Side-chain chemistry in a nanobody against a sulfur carrier protein

A binder at this site had to cover greasy side chains while accommodating charged ones right beside them. On the target, the sulfur carrier subunit of Corynebacterium molybdopterin synthase, the strands carrying F9, F55 and L75 also carried R7 and D73, with D58 in an adjoining loop. Burying hydrocarbon is generally favorable, but stripping water from a charge is costly unless a partner takes its place.

The target sequence: MRPITVRFFAAAADAAGTSETTLEIPENAQLAEALDLLEQRFPSLASIHPHCTVFINDAHTENQDLSDARTMDILPPFAGG

The starting nanobody: QVQLVESGGGLVQPGGSLRLSCAASGFTFELYSMNWYRQVPGQGLEWVTSITKDGDITYADSVKGRFTVSRDNPKSTVSLQMNSLKPEDTGVYYCMAFTRDEHQDFHWGQGTQVTVSS

The predicted pose of the binder on its target:
Amino acid sequence: MRPITVRFFAAAADAAGTSETTLEIPENAQLAEALDLLEQRFPSLASIHPHCTVFINDAHTENQDLSDARTMDILPPFAGG
Amino acid sequence: QVQLVESGGGLVQPGGSLRLSCAASGFTFELYSMNWYRQVPGQGLEWVTSITKDGDITYADSVKGRFTVSRDNPKSTVSLQMNSLKPEDTGVYYCMAFTRDEHQDFHWGQGTQVTVSS
Repeated sequence: MRPITVRFFAAAADAAGTSETTLEIPENAQLAEALDLLEQRFPSLASIHPHCTVFINDAHTENQDLSDARTMDILPPFAGG
Repeated sequence: QVQLVESGGGLVQPGGSLRLSCAASGFTFELYSMNWYRQVPGQGLEWVTSITKDGDITYADSVKGRFTVSRDNPKSTVSLQMNSLKPEDTGVYYCMAFTRDEHQDFHWGQGTQVTVSS
């Protein structure tokens, strides 16, 4: 288990009740696992999580492997404008 | 006032090409990573490509080899050259800017329609 910094923006921060937290993840965690752990800790995220934009280390990734992840940013669901 | 304005969308036949442009204003463009996303009505948002403030480029597997992203910092623009277009590329294309350096800011454009159809 190792820590990553998770930051929440706008509606995601409202749902989480904070703008930032540290999440403990397995050393070789997959993205889906990390998002599941995050939802377990912040259940209110379940209603918006599937539609949020997620950045890992300041960039979008299709890579499920988080072995080198340090930061995660949870942006609100796309709403335009 | 922050603005991202996309242009260059249109109707094109399969195998054709389009070049999208995103003009930015109201923020320090060179400090932001620039991203293109697309959305088919009734479906979720799909990431297409990113170009970081340092010029590092990544593409979604579905567009690699067909799409080329570039940025012009003096002109505050990011462009997307789309070649060998398929019907699956149809959607509204959104420009998106993201940075951590100015209190973790992000901005979305209004979108431009791309339709690939015979």

Residues are numbered sequentially along each chain, without an antibody numbering scheme, and all changes were in the binder. Every structure and effect came from comparing computed models of the interface, and none was measured. Each mutant was judged against the parent sequence, the best design up to that point, which was replaced only by a predicted improvement.

1. The first mutant combined F98R, E102D and F106Y in CDR3. F98 had rested on target F9, F55, D73 and L75, and F106 on target F9, L75 and P76, while E102 had no lasting contact. After these changes, the binder was predicted to lose affinity relative to the parent sequence. It could not be placed reliably on the target. Adding polarity at two largely hydrophobic contacts may have been costly, but the effects could not be separated.

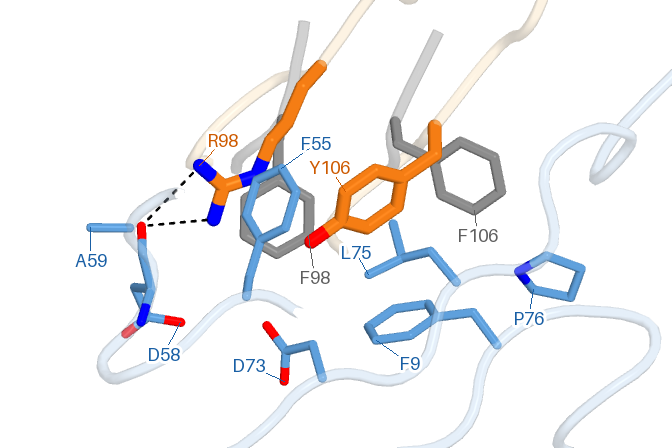
F106Y and F98R are shown with old side chains in gray, new ones in orange, and target residues including F9, F55, D73 and L75 in blue. Here and below, any dashes link polar atoms that lie close in one sampled model; the description keeps to bonds found in a majority of the models.

2. G55E put an acid in CDR2, where the glycine had made no steady contact. Once this mutant was considered, binding was expected to stay about level with the parent sequence. The glutamate found no regular partner either, which probably explained its indifference, and it was not kept.

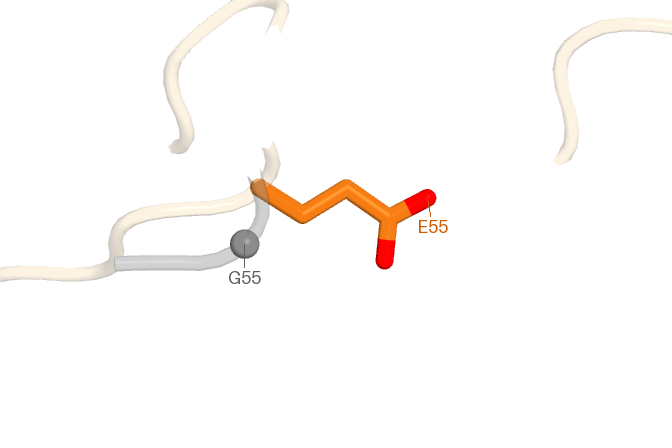
G55E is shown, with no target residue near enough to draw.

3. N35W, F98L and F106M came together. N35, in CDR1, had only grazed target F55, whereas both phenylalanines had lain against target F9 and L75. Modeling suggested that the binder lost affinity. No dependable binding geometry emerged. All three replacements were hydrophobic, so greasiness alone was apparently insufficient and shape may have mattered.

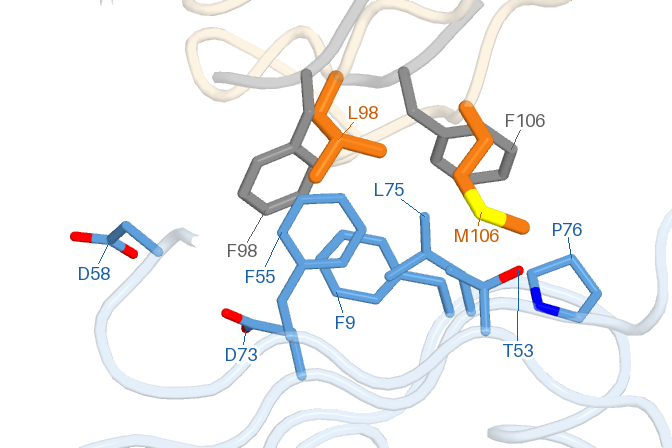
F98L and F106M are overlaid on the earlier pose, near target F9, F55, L75 and P76.

4. T99D, Q104Y and F106Y altered CDR3. T99 had no stable contact, Q104 had leaned on target R7 and F9, and F106 on target F9, L75 and P76. The prediction was a loss in affinity relative to the parent sequence. The mutant's position was uncertain, leaving no contacts to explain the loss.

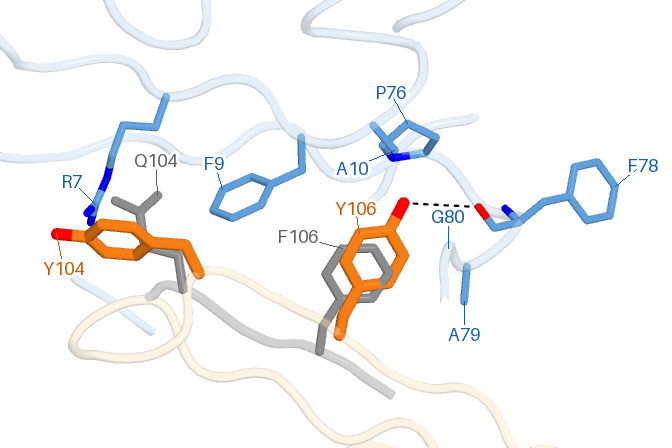
F106Y and Q104Y are shown with target R7, F9, P76 and F78.

5. F98I was paired with E102P. The phenylalanine had covered target F9, F55, D73 and L75, and the glutamate had no settled partner. Binding was expected to increase, and this mutant became the parent sequence. I98 kept the three hydrophobic contacts but no longer touched target D73. P102 made no steady contact, while binder Q104 gained a hydrogen bond to the backbone of target S19 and binder W47 left target E62. Isoleucine may have spared the aspartate a nonpolar neighbor, or proline may have stiffened the loop.

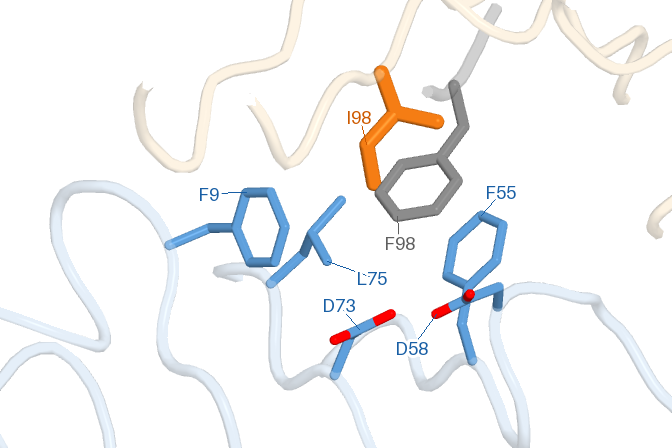
F98I is shown with target F9, F55, D73 and L75.

6. Q104G and F106Y were tried next. Q104 had touched target R7 and F9 and bonded to the S19 backbone, while F106 now met target F9, A10, L75 and P76. Modeling suggested a large loss of affinity. No reliable arrangement of the complex was found. Glycine removed a contacting side chain and could have loosened CDR3, while tyrosine brought a hydroxyl to a nonpolar site.

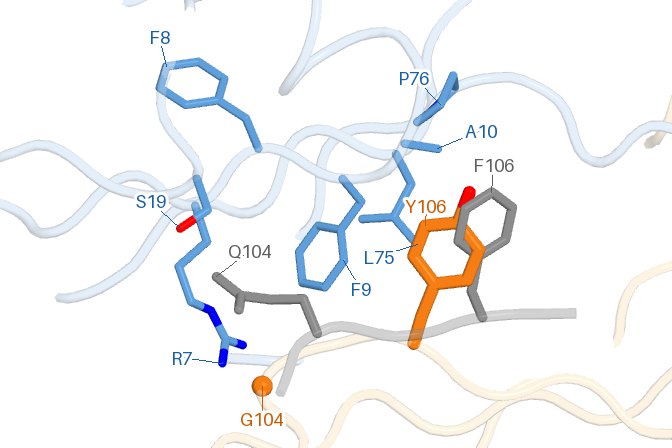
F106Y and Q104G are shown with target R7, F9, S19 and L75.

7. This mutant carried M96I, R100N and Q104Y, all in CDR3. M96 had lain on target F55, R100 had formed salt bridges with target D58 and D73 despite nearby R7, and Q104 had reached target R7, F9 and S19. After these changes, predicted affinity fell far below that of the parent sequence. The binder's placement was unresolved. Asparagine cannot form salt bridges, which offered one possible explanation.

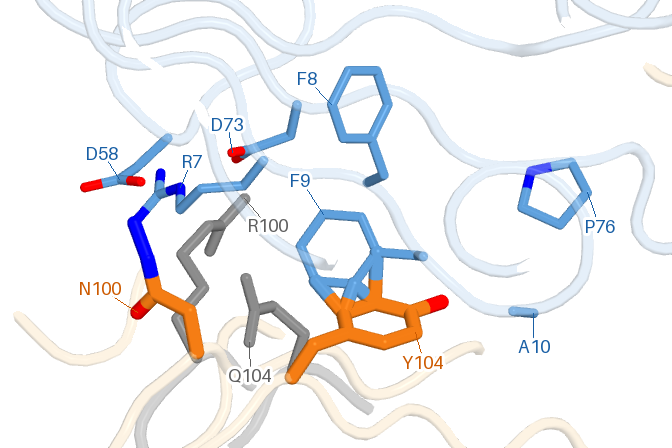
R100N and Q104Y are shown with target R7, F9, D58 and D73.

8. R100H was combined with D105R. R100 had paired with the two target aspartates, and D105 had merely brushed target F9. Binding was expected to decrease sharply. The model gave no trustworthy complex. Histidine, short and mostly neutral, was probably a poor substitute for arginine, and the new charge at 105 may have been unwelcome near target R7.

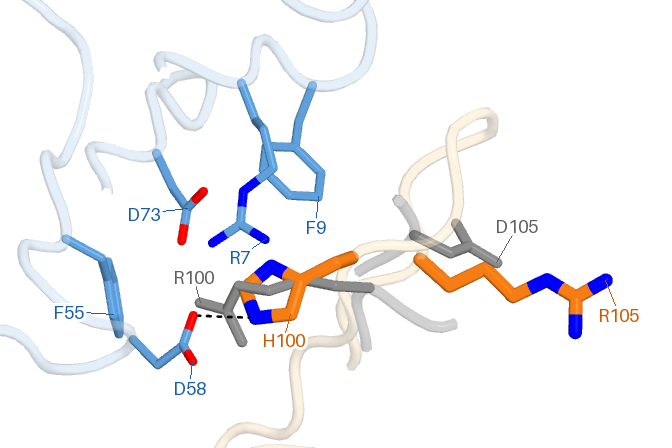
R100H and D105R are shown with target R7, F9, D58 and D73.

9. L31S, in CDR1, joined Q104G and F106Y. L31 had no regular contact, Q104 had met target R7, F9 and S19, and F106 had covered the patch around target L75. Modeling suggested that the binder lost much of its affinity. It again lacked a well-defined position. The result resembled mutant 6, so the serine apparently did not compensate for the shared pair of changes.

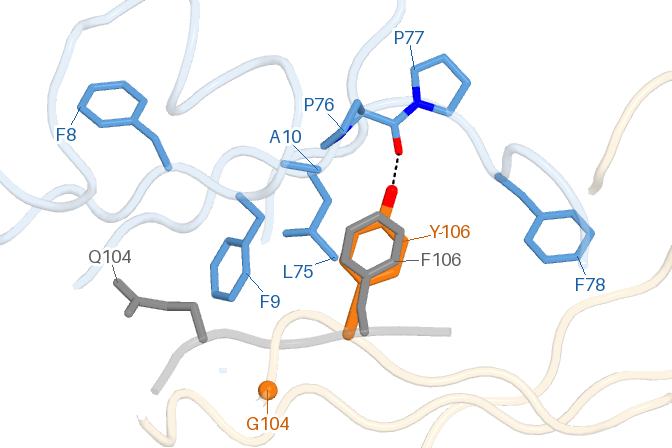
F106Y and Q104G are shown with target F9, A10, L75 and P76.

10. N35K, I98V and F106Y were made together. N35 had skimmed target F55, I98 had sat against target F9, F55 and L75, and F106 against target F9, A10, L75 and P76. The mutant was predicted to show a large loss in affinity. Its contacts could not be assigned. F106Y had now appeared repeatedly in predicted losses, but always in company, so it remained only a suspect.

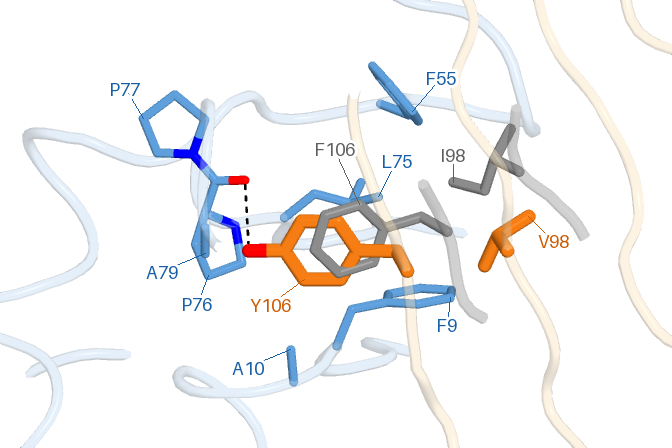
F106Y and I98V are shown with target F9, F55, L75 and P76.

11. T52P and G55E in CDR2 accompanied I98K. Neither CDR2 residue had a steady contact, and I98 had touched target F9, F55 and L75. Binding was expected to increase, and all three changes entered the parent sequence. The binder shifted on the target. K98 kept the hydrophobic contacts and formed a salt bridge with target D73, although it lay near target R7. Lysine's hydrocarbon stem and charged tip plausibly suited this mixed surface. P52 settled against target D58 and A59, and E55 touched target N57 and paired with target R70, though close to the like charge of D58. Binder S33 and Y37 gained hydrogen bonds to the target's D58 backbone and H60, respectively, while binder R100 gave up target D73. No single change could claim the credit.

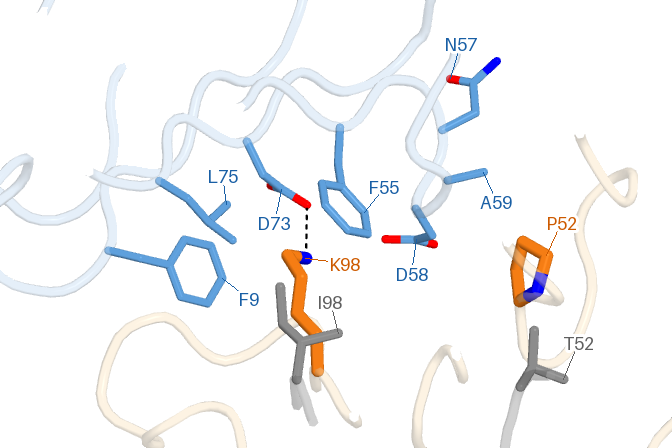
I98K and T52P are shown with target F9, F55, D58, A59 and D73.

12. T58L, T99L and R100Q followed. Binder T58, in CDR2, had touched target A59 and hydrogen-bonded to the H60 backbone. T99 had grazed target F9, and R100 had formed a salt bridge with target D58. Modeling suggested that the binder lost affinity. L58 kept the A59 contact without the hydrogen bond, and L99 still only grazed F9. Q100 traded the salt bridge for hydrogen bonds to target T71 and D73. New salt bridges, from binder K98 to target D58 and binder D101 to target R7, apparently did not repay the losses.

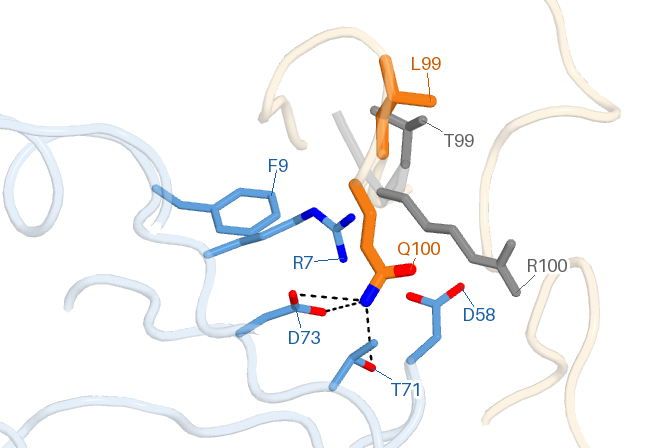
R100Q and T99L are shown with target R7, F9, D58, T71 and D73.

13. P52G, D101S and F106T each shrank a side chain. P52 had rested on target D58 and A59, D101 had lightly touched target F9, and F106 had covered target F9, L75 and F78. After these changes, a large loss in affinity was predicted. No binding mode could be trusted. Losing the aromatic ring and loosening CDR2 were both plausible causes.

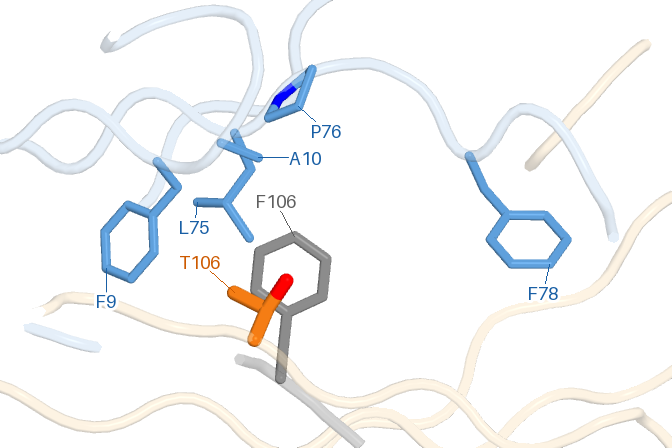
F106T is shown with target F9, L75, P76 and F78.

14. P102E restored the original glutamate where proline had come to lie against target F9 and S19. Binding was expected to decrease relative to the parent sequence. E102 held no steady contact, although binder K98 gained a salt bridge to target D58. This single change supported proline's value here, probably through its contacts, its restraint of the loop, or both.

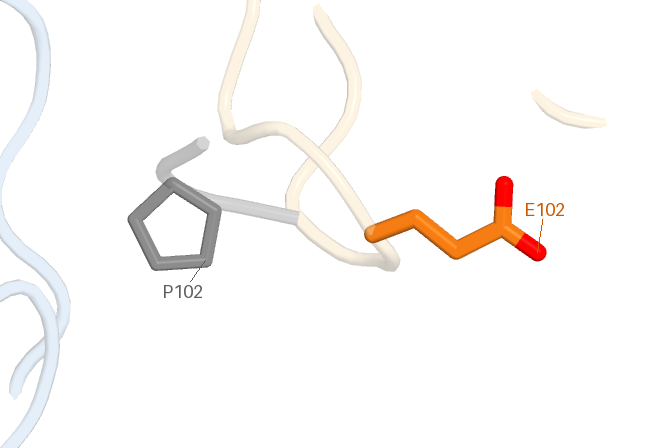
P102E is shown with the old binder overlaid on the new pose and no target residue near enough to draw.

15. T99S removed a methyl group from a residue that had only brushed target F9. Modeling suggested that the binder gained affinity, and the mutant became the parent sequence. S99 touched F9 just as lightly. Binder K98 gained a salt bridge to target D58, and binder D54 no longer lay near that acid. Both shifts had also occurred in mutants 12 and 14, so the contacts did not explain the predicted gain.

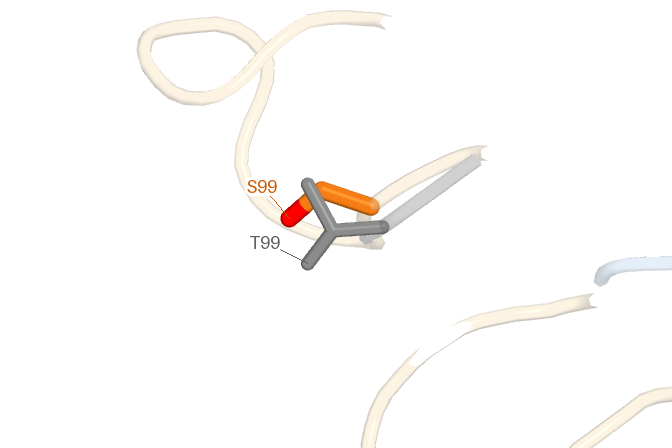
T99S is shown, with no target residue close enough to include.

16. S50R replaced a CDR2 serine that had touched target A59 and hydrogen-bonded to the H60 backbone. The binder was predicted to show a large loss in affinity. R50 formed a salt bridge and a backbone hydrogen bond with target D58, but the H60 bond disappeared. So did the hydrogen bonds from binder S33 and Y37, and the contact of binder N35 with target F55. The long side chain probably disrupted a close fit worth more than the added ion pair.

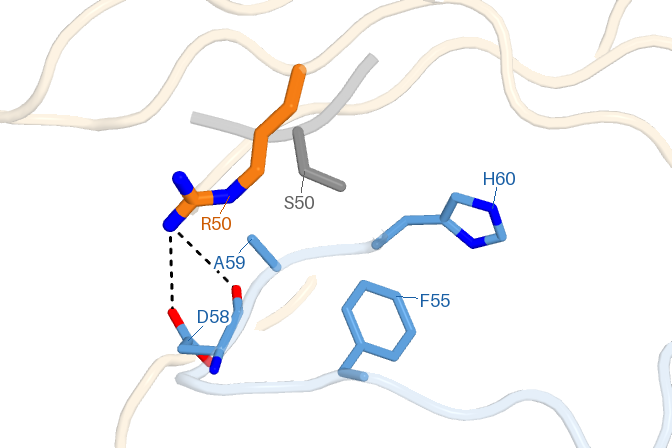
S50R is shown with target F55, D58, A59 and H60.

17. N35T, S50R and F106L were combined. N35 had lain against target F55, S50 against target A59 and H60, and F106 against target F9, L75, P76 and F78. Binding was expected to fall steeply relative to the parent sequence. The complex could not be modeled with confidence. S50R alone had produced a large predicted loss, so little could be inferred about the other two changes.

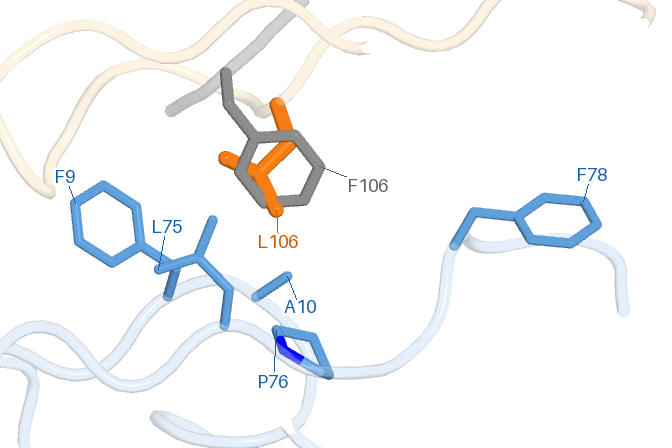
F106L is shown with target F9, L75, P76 and F78.

The best design overall was mutant 15, carrying T52P, G55E, F98K, T99S and E102P relative to the start. It had a confidently modeled interface and was predicted to bind far better than the starting nanobody.

Its sequence: QVQLVESGGGLVQPGGSLRLSCAASGFTFELYSMNWYRQVPGQGLEWVTSIPKDEDITYADSVKGRFTVSRDNPKSTVSLQMNSLKPEDTGVYYCMAKSRDPHQDFHWGQGTQVTVSS

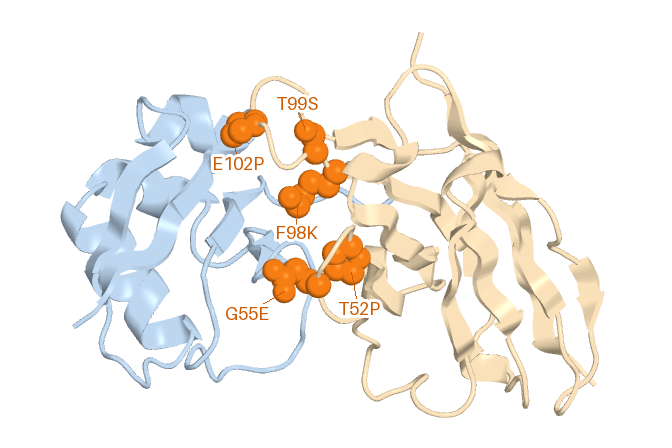
The whole final complex is shown with the target in pale blue, the binder in pale orange, and side chains that differ from the start as orange spheres.

The predictions favored hydrophobic cover for target F9, F55, L75, P76 and F78, supplied by binder M96, F106, W108 and the stem of K98. They also favored positive charge toward the target's aspartates, with K98 reaching D58 and D73, and R100 reaching D58. Proline suited binder position 102, beside target R7, F9 and S19, and serine was preferred to threonine at 99 for reasons that remained unclear. Along the target's D58 to H60 loop, the models favored a close fit from binder P52 and hydrogen bonds from binder S33, Y37, S50 and T58.

The clearest things to avoid were arginine at binder position 50 and glutamate at 102, each tested alone. Every mutant that replaced F106 or R100 was also predicted to bind more weakly, though always with other changes present. Above all, the predictions argued against adding a salt bridge at the cost of the contacts around it.